# Side-chain preferences of a nanobody against a Photorhabdus immunity protein

The target was a CDI immunity protein domain-containing protein from Photorhabdus, and the sequence used may represent a single domain of it. The site combined helix, loop and strand residues, with hydrophobic side chains lying among charged ones.

Target sequence: MNKEQISWLMTTKDYLYQDHGRDLYDVIYATLSEDKMSYKLFLKMASEGHGFSPSEGFSYALDQDWDIPEEFNEVTFFLGEYESLSISPNHFVQLMQYITDAYIQAYPNDKASVELYMEQLRERYP

Starting nanobody (VHH) sequence: QVQLQESGGGLVQAGGSLRLSCAASGSSSTPHSMGWYRQAPGKQREFVAISYRDDGYEAGSVKGRFTISRDNAKNTVYLQMNSLEPEDTAVYYCNVQRGIRDYWGQGTQVTVSA

Computed backbone of the complex, before any changes:
Amino acid sequence: MNKEQISWLMTTKDYLYQDHGRDLYDVIYATLSEDKMSYKLFLKMASEGHGFSPSEGFSYALDQDWDIPEEFNEVTFFLGEYESLSISPNHFVQLMQYITDAYIQAYPNDKASVELYMEQLRERYP
Amino acid sequence: QVQLQESGGGLVQAGGSLRLSCAASGSSSTPHSMGWYRQAPGKQREFVAISYRDDGYEAGSVKGRFTISRDNAKNTVYLQMNSLEPEDTAVYYCNVQRGIRDYWGQGTQVTVSA
């Protein structure tokens, strides 16, 4: 676990916590800090409608995780026995853009690939 | 329901190699995400690697020594383990995440002797 490699993500925490993005931040932080995938792969999965579970009882779901993807209308976070939070798909895209902008500042060589994934995500959740 | 069967574990000398396999069966043909975890005695289960479609990601502790791959025709994910060290001794579990649910295999023992 290398905090220097994820310090770029930590700069987004206050904004996300203040804008209904606490659970999104926490899922991404757990995923990256426990070295379970790169941010690029996390974003690629999201752009294709797939959530992730960084640990038991801690996950988030996108449209392809629903039994009936066409009924998807909210991004849902699951936190053990506590009440889950939900945000609209459009707000999820806005928060992911904010996080991705911070990522690009830290890893400018990845700009083209993450901008492509963000475009795909915007098309998925207009 | 997804059912997972690991194989390929065993006893190997330090510096040796093993290849683990995990075959998936059940309600879907091929999960998009399959991965490997391990658990040494007295320790918590530790992430090793994940395969998502054509992409693979290995944890930093094993990167360069372990490689995840898959064969979609066989619904099978592989973990190629090279340059094994005694610290790699653990039960290795296959994992599939589908929606909000985790599915686990029964595990295969890997023992690396000095």
């Amino acid at each position: 676990m290398n905090k220097e490699q994820i310090s770029w993500l930590m700069t987004t925490k206050d904004y996300l916590y203040q804008d209904h993005g606490r659970d999104l931040y926490d899922v991404i932080y757990a995923t990256l800090s426990e070295d379970k995938m790169s941010y690029k792969l996390f974003l690629k999965m999201a752009s294709e409608g797939h959530g992730f579970s960084p640990s038991e009882g801690f996950s988030y779901a996108l449209d392809q995780d629903w039994d009936i993807p066409e009924e998807f209308n909210e991004v849902t976070f699951f936190l053990g026995e506590y009440e889950s939070l939900s945000i609209s798909p459009n707000h999820f895209v806005q928060l992911m853009q904010y996080i991705t902008d911070a990522y690009i500042q830290a890893y400018p060589n990845d700009k083209a690939s993450v901008e492509l994934y963000m475009e795909q995500l915007r098309e998925r959740y207009p | 329901q997804v059912q997972l069967q690991e194989s390929g574990g065993g006893l190997v000398q330090a510096g040796g190699s093993l290849r683990l396999s995990c075959a998936a069966s059940g309600s879907s043909s091929t999960p998009h995400s399959m991965g490997w975890y391990r658990q040494a005695p007295g320790k918590q289960r530790e992430f090793v690697a994940i395969s998502y479609r054509d992409d693979g990601y290995e944890a930093g502790s094993v990167k360069g020594r372990f490689t995840i791959s898959r064969d979609n025709a066989k619904n099978t994910v592989y973990l190629q383990m090279n340059s094994l060290e005694p610290e790699d001794t653990a039960v290795y579990y296959c994992n599939v995440q589908r929606g909000i649910r985790d599915y686990w295999g029964q595990g295969t023992q890997v023992t690396v002797s000095a």

Every structure and binding outcome described here was predicted by computation, and none was measured. Residues are numbered sequentially along each chain, not by an antibody scheme. Each candidate was compared with its parent sequence, the best design up to that point.

## CDR1, CDR2 and the target's Asp35–His50 stretch

The first candidate combined H32P, D55S, Y57I and G99R. In the nanobody, His32 had hydrogen-bonded to target His50, Asp55 had formed a salt bridge with target Lys44, and Gly99 had grazed target Asp65. Tyr57 had lain along target Asp35 to Ser38, hydrogen-bonding to Asp35. The candidate came out far behind in the prediction, with no reliable binding pose. Losing several polar interactions together was a plausible cause.

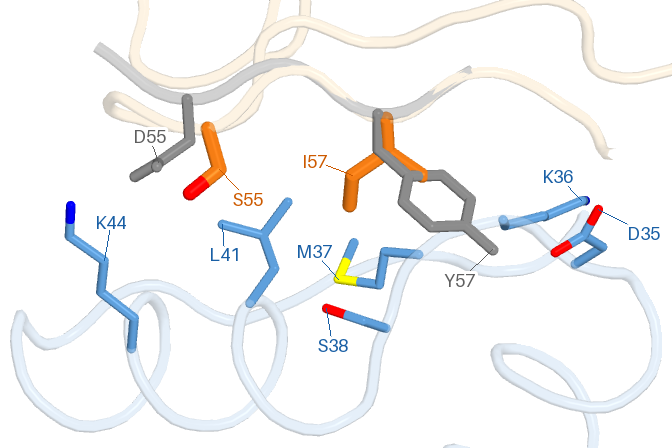
Y57I and D55S are laid onto the parent's pose near target Asp35 and Lys44, with old side chains gray, new ones orange and target residues blue. The close-ups each come from a single predicted structure, whose polar contacts are dashed; the discussion ignores those that don't recur across predictions.

H32I alone replaced the CDR1 histidine that both touched and hydrogen-bonded to target His50. It was predicted to be strongly deleterious. Isoleucine still rested against His50 but could not form the hydrogen bond, suggesting that nonpolar contact alone was a poor replacement.

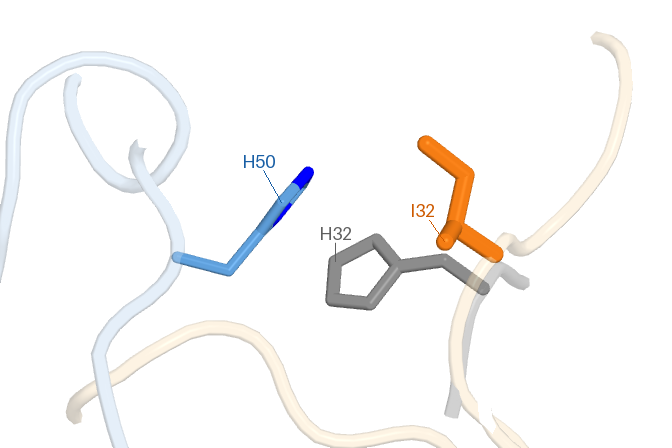
H32I is shown beside target His50.

Y52R, D55N, A59G and G99D came next. Nanobody Tyr52 had packed against target Leu41, Met45, Glu48 and His50, hydrogen-bonding to Glu48 and His50. Asp55 had paired with target Lys44, while Ala59 and Gly99 had brushed target Asp35 and Asp65, respectively. The set was expected to hurt badly, and no dependable pose emerged. Arginine may have fitted the tyrosine's partly hydrophobic surroundings poorly, although its effect was not isolated.

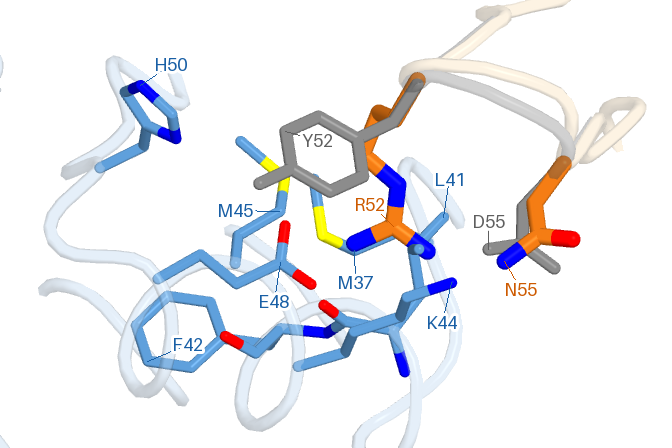
Y52R and D55N are laid onto the parent's pose near target Leu41, Lys44, Met45 and Glu48.

Another candidate carried H32K, S33I, R53L and I100R. Nanobody His32 had bonded to target His50, Ser33 had scarcely reached target Met45, Arg53 had formed a salt bridge with target Glu48, and Ile100 had leaned on target Phe78. This combination came out ahead in the prediction and became the parent sequence.

Ile33 now packed against Met45, while Lys32 and Arg100 maintained contact with His50 and Phe78. The salt bridge to Glu48 disappeared, as did the hydrogen bonds to His50. A better hydrophobic match to the methionine may have outweighed these losses, but no single substitution could be credited.

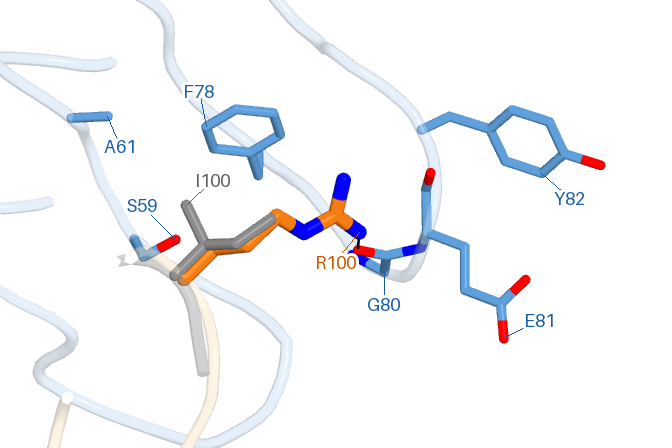
I100R is shown with target Ala61, Phe78 and Glu81.

## The CDR2 tyrosines and their neighbours

Y52K, D55E and Y57F altered the CDR2 residues that bonded to target Glu48, Lys44 and Asp35, respectively. The prediction placed this candidate far behind the new parent sequence and gave no trustworthy pose. Although D55E and Y57F were chemically conservative, a longer acid or a missing hydroxyl could have disturbed those bonds, as could replacing Tyr52.

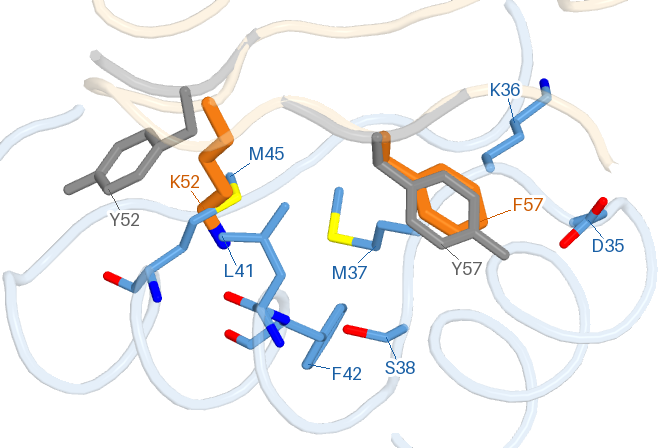
Y52K and Y57F are laid onto the parent's pose near target Asp35, Met37, Leu41 and Met45.

I50L, Y52E, Y57W and R100H changed both tyrosines, along with the nanobody's Ile50, which touched target Phe52, and Arg100, which touched target Phe78. Together they were predicted to be highly deleterious. The complex could not be modelled with confidence, so repulsion between the new glutamate and target Glu48 remained only one possible explanation.

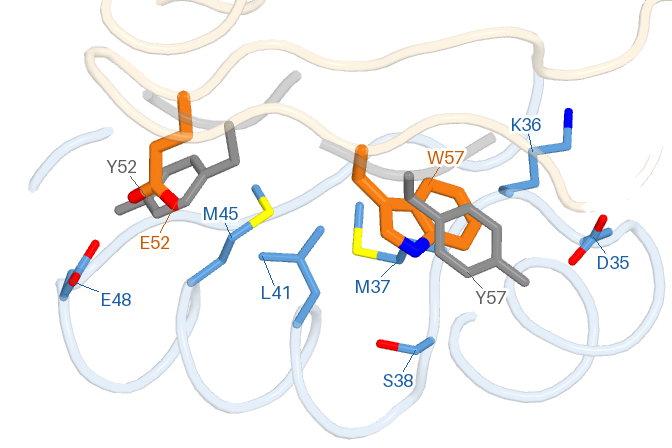
Y57W and Y52E are shown with target Asp35, Leu41, Met45 and Glu48.

Y52K was then tested alone, removing the ring that lay against target Leu41, Met45, Glu48 and His50. It was expected to hurt severely and yielded no reliable pose. A positive charge that might have paired with Glu48 apparently could not replace the tyrosine's broad packing surface and hydroxyl.

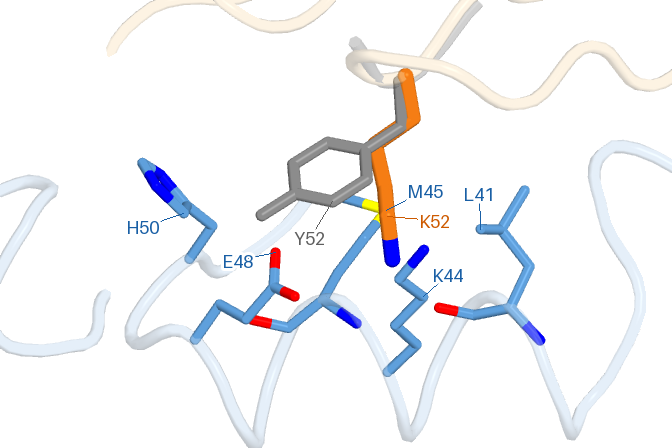
Y52K is laid onto the parent's pose among target Leu41, Met45, Glu48 and His50.

Y52I put a branched hydrophobic residue in place of the same tyrosine and its hydrogen bond to target Glu48. This candidate also fell far behind in the prediction, with its placement uncertain. Hydrophobicity alone seemed insufficient, probably because isoleucine lacks tyrosine's reach, flat face and polar tip.

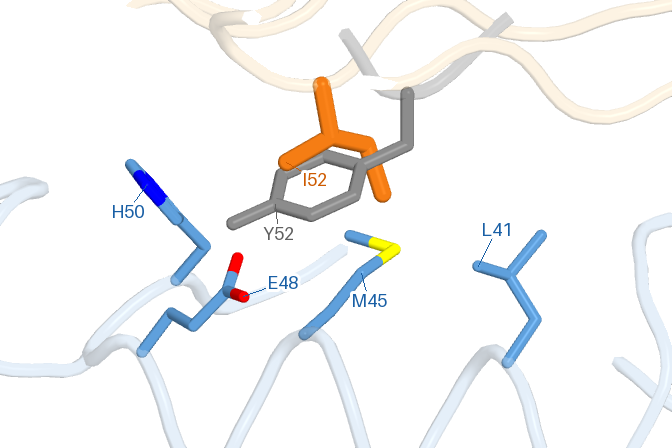
Y52I is shown among target Leu41, Met45, Glu48 and His50.

K32V, I50E, Y57T and R100I replaced nanobody residues that contacted target His50, Phe52, the Asp35 loop and Phe78, respectively. A strongly deleterious effect was predicted, and no convincing pose was found. Placing a carboxylate against phenylalanine or shortening residue 57 could each have been costly, but their contributions could not be separated.

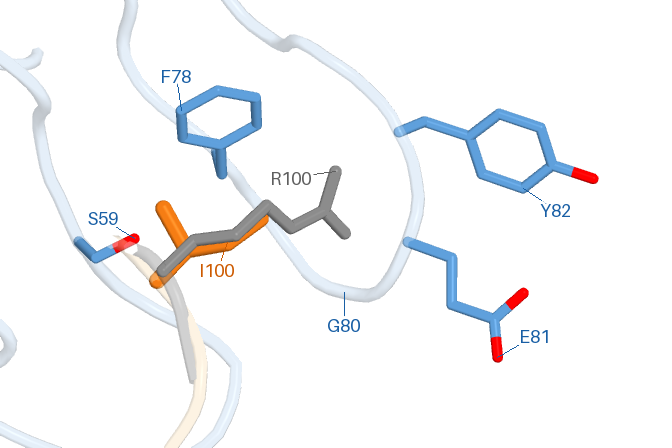
R100I is laid onto the parent's pose near target Phe78, Glu81 and Tyr82.

Y57F by itself removed only the hydroxyl of the tyrosine that hydrogen-bonded to target Asp35. The candidate came out far behind in the prediction. Phenylalanine preserved the packing along target Asp35, Lys36, Met37 and Ser38, but the hydrogen bond was gone. This close comparison suggested that donating a hydrogen bond to the aspartate was a major part of Tyr57's contribution.

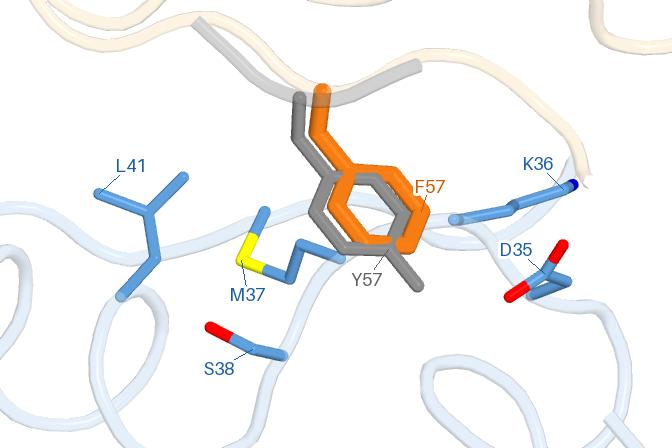
Y57F is shown against target Asp35, Lys36, Met37 and Ser38.

Y52H, Y57F and D102K changed both hydrogen-bonding tyrosines and a CDR3 aspartate that lightly touched target Ser53 and Glu56. The combination was expected to hurt greatly, and its binding geometry was unresolved. Y57F might have sufficed to explain this, so histidine at position 52 could not be judged separately.

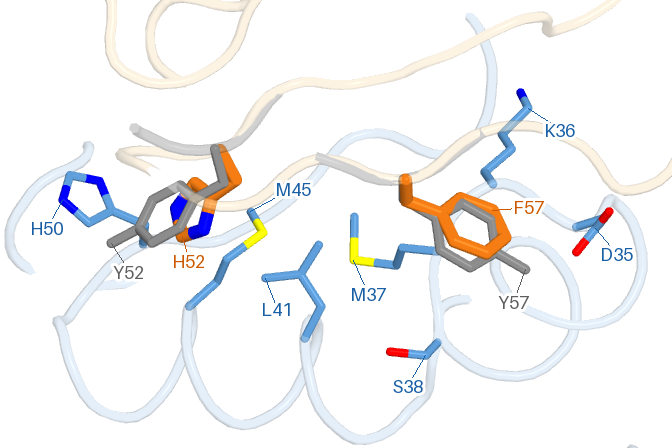
Y57F and Y52H are laid onto the parent's pose near target Asp35, Met45 and His50.

## CDR3 and the edges of the interface

G99K added a long, positively charged side chain where glycine had only grazed target Asp65. It was predicted to be beneficial and was carried into the parent sequence. Lys99 packed against Asp65 and hydrogen-bonded to the backbone of target Gln64 and Trp66. Elsewhere, nanobody Asp55 gained packing against target Lys44, and Arg100 against target Ala61. Lysine's length and amino group probably let it engage an acidic segment that glycine could hardly reach.

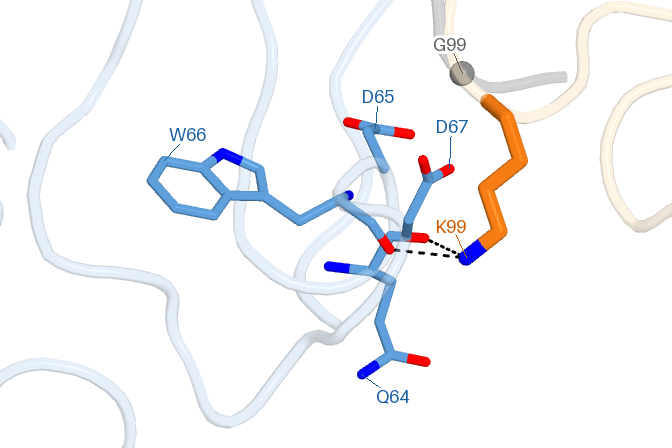
G99K is shown with target Gln64, Asp65, Trp66 and Asp67.

D102T replaced an aspartate that made only marginal contact with target Ser53. The prediction put it behind the parent sequence. Thr102 had no persistent contact with the target, and so small a change at the interface did not readily explain the loss.

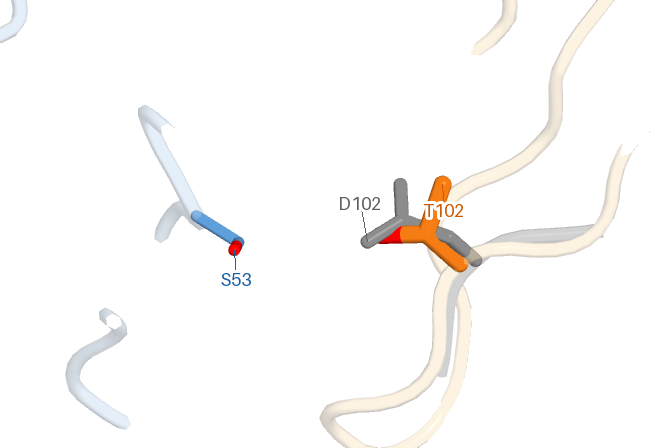
D102T is shown near target Ser53.

P31I, L53D and R98F were introduced together. Nanobody Pro31 and Arg98 had lacked lasting target contacts, and Leu53 had just brushed target Glu48. The candidate came out ahead in the prediction and became the next parent sequence. Neither Ile31 nor Phe98 engaged the target steadily, and Asp53 sat near the like charge of Glu48, normally an unfavorable arrangement. Nanobody Arg100 gained packing against target Asp65, while Asp55 lost its packing against target Lys44 but kept the salt bridge. These contacts did not account for the improvement.

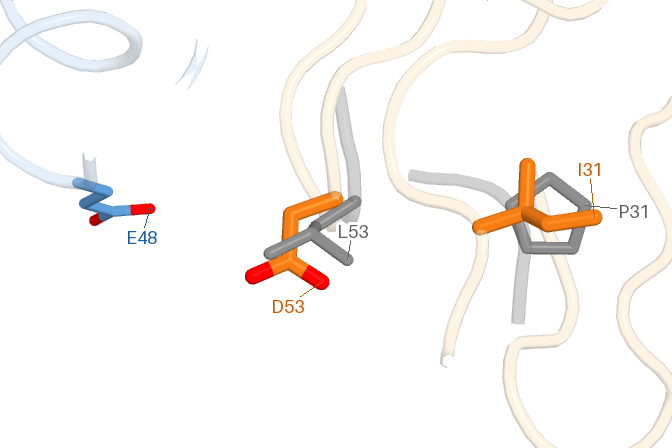
L53D and P31I are shown with target Glu48.

## The CDR2 face and the surface around target Phe78

Y52F, D55E, Y57K and A59V were made in CDR2. Tyr52 had by now regained its hydrogen bond to target His50 alongside that to Glu48. Asp55 had paired with target Lys44, and Tyr57 had bonded to target Asp35, which Ala59 skimmed. The set was predicted to be strongly deleterious.

Phe52 and Glu55 retained packing but lost their predecessors' polar bonds. Lys57 formed a salt bridge with Asp35 yet packed only against target Met37, while Val59 rested on Asp35. The new contacts apparently did not compensate for the lost bonds and aromatic surface.

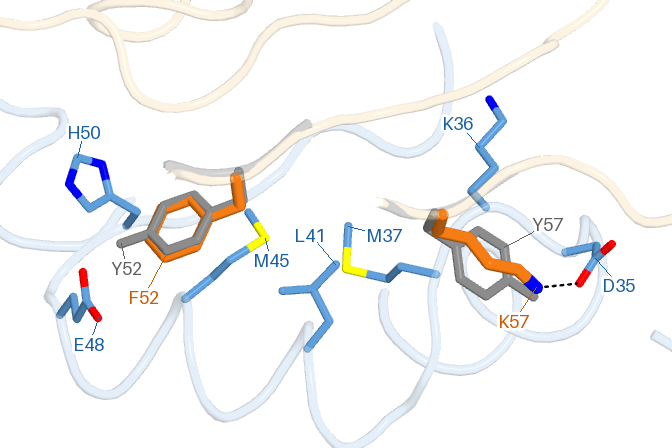
Y52F and Y57K are shown with target Asp35, Met37, Glu48 and His50.

R100I restored the starting residue where arginine lay against target Ala61, Asp65, Trp66 and Phe78. It was predicted to be roughly neutral, and the parent sequence was retained. Ile100 contacted target Gly51, Phe52, Ala61 and Asp65, and nanobody Lys99 regained packing against Asp65. One set of contacts seemed to replace another, with little dependence on charge.

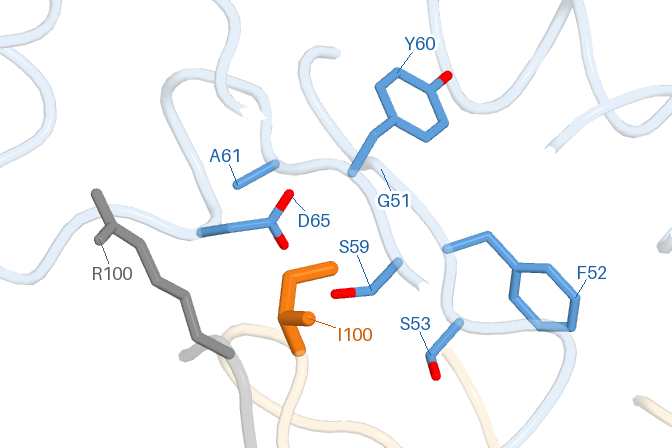
R100I is shown among target Gly51, Phe52, Ala61 and Asp65.

## The interface as a whole

The best design carried P31I, H32K, S33I, R53D, R98F, G99K and I100R. It came out far ahead of the starting nanobody in the prediction, with a confidently modelled interface.

Final sequence: QVQLQESGGGLVQAGGSLRLSCAASGSSSTIKIMGWYRQAPGKQREFVAISYDDDGYEAGSVKGRFTISRDNAKNTVYLQMNSLEPEDTAVYYCNVQFKRRDYWGQGTQVTVSA

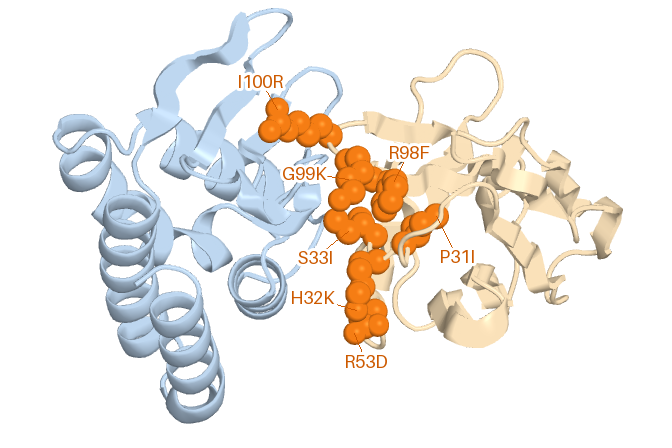
The final complex is shown with the target pale blue, the nanobody pale orange and side chains that differ from the start as orange spheres.

The predictions favored an interface built on the CDR2 tyrosines, each supplying a ring and a hydroxyl. Tyr52 covered target Leu41 and Met45 while bonding to Glu48 and His50, and Tyr57 lay along the target's Asp35 loop. Lysine at position 99, reaching the backbone around target Asp65, was the only substitution predicted to help on its own. Supporting contacts, not tested individually, joined nanobody Asp55 to target Lys44, Ile33 to target Met45, Ile50 and Gln97 to target Phe52, and Phe47 and Gly60 to target Asp35.

Position 100 accepted arginine or isoleucine, and the best design did without a salt bridge from position 53. The predictions argued against isoleucine in place of His32, threonine in place of Asp102 and, most consistently, replacement of either CDR2 tyrosine, even by phenylalanine at position 57.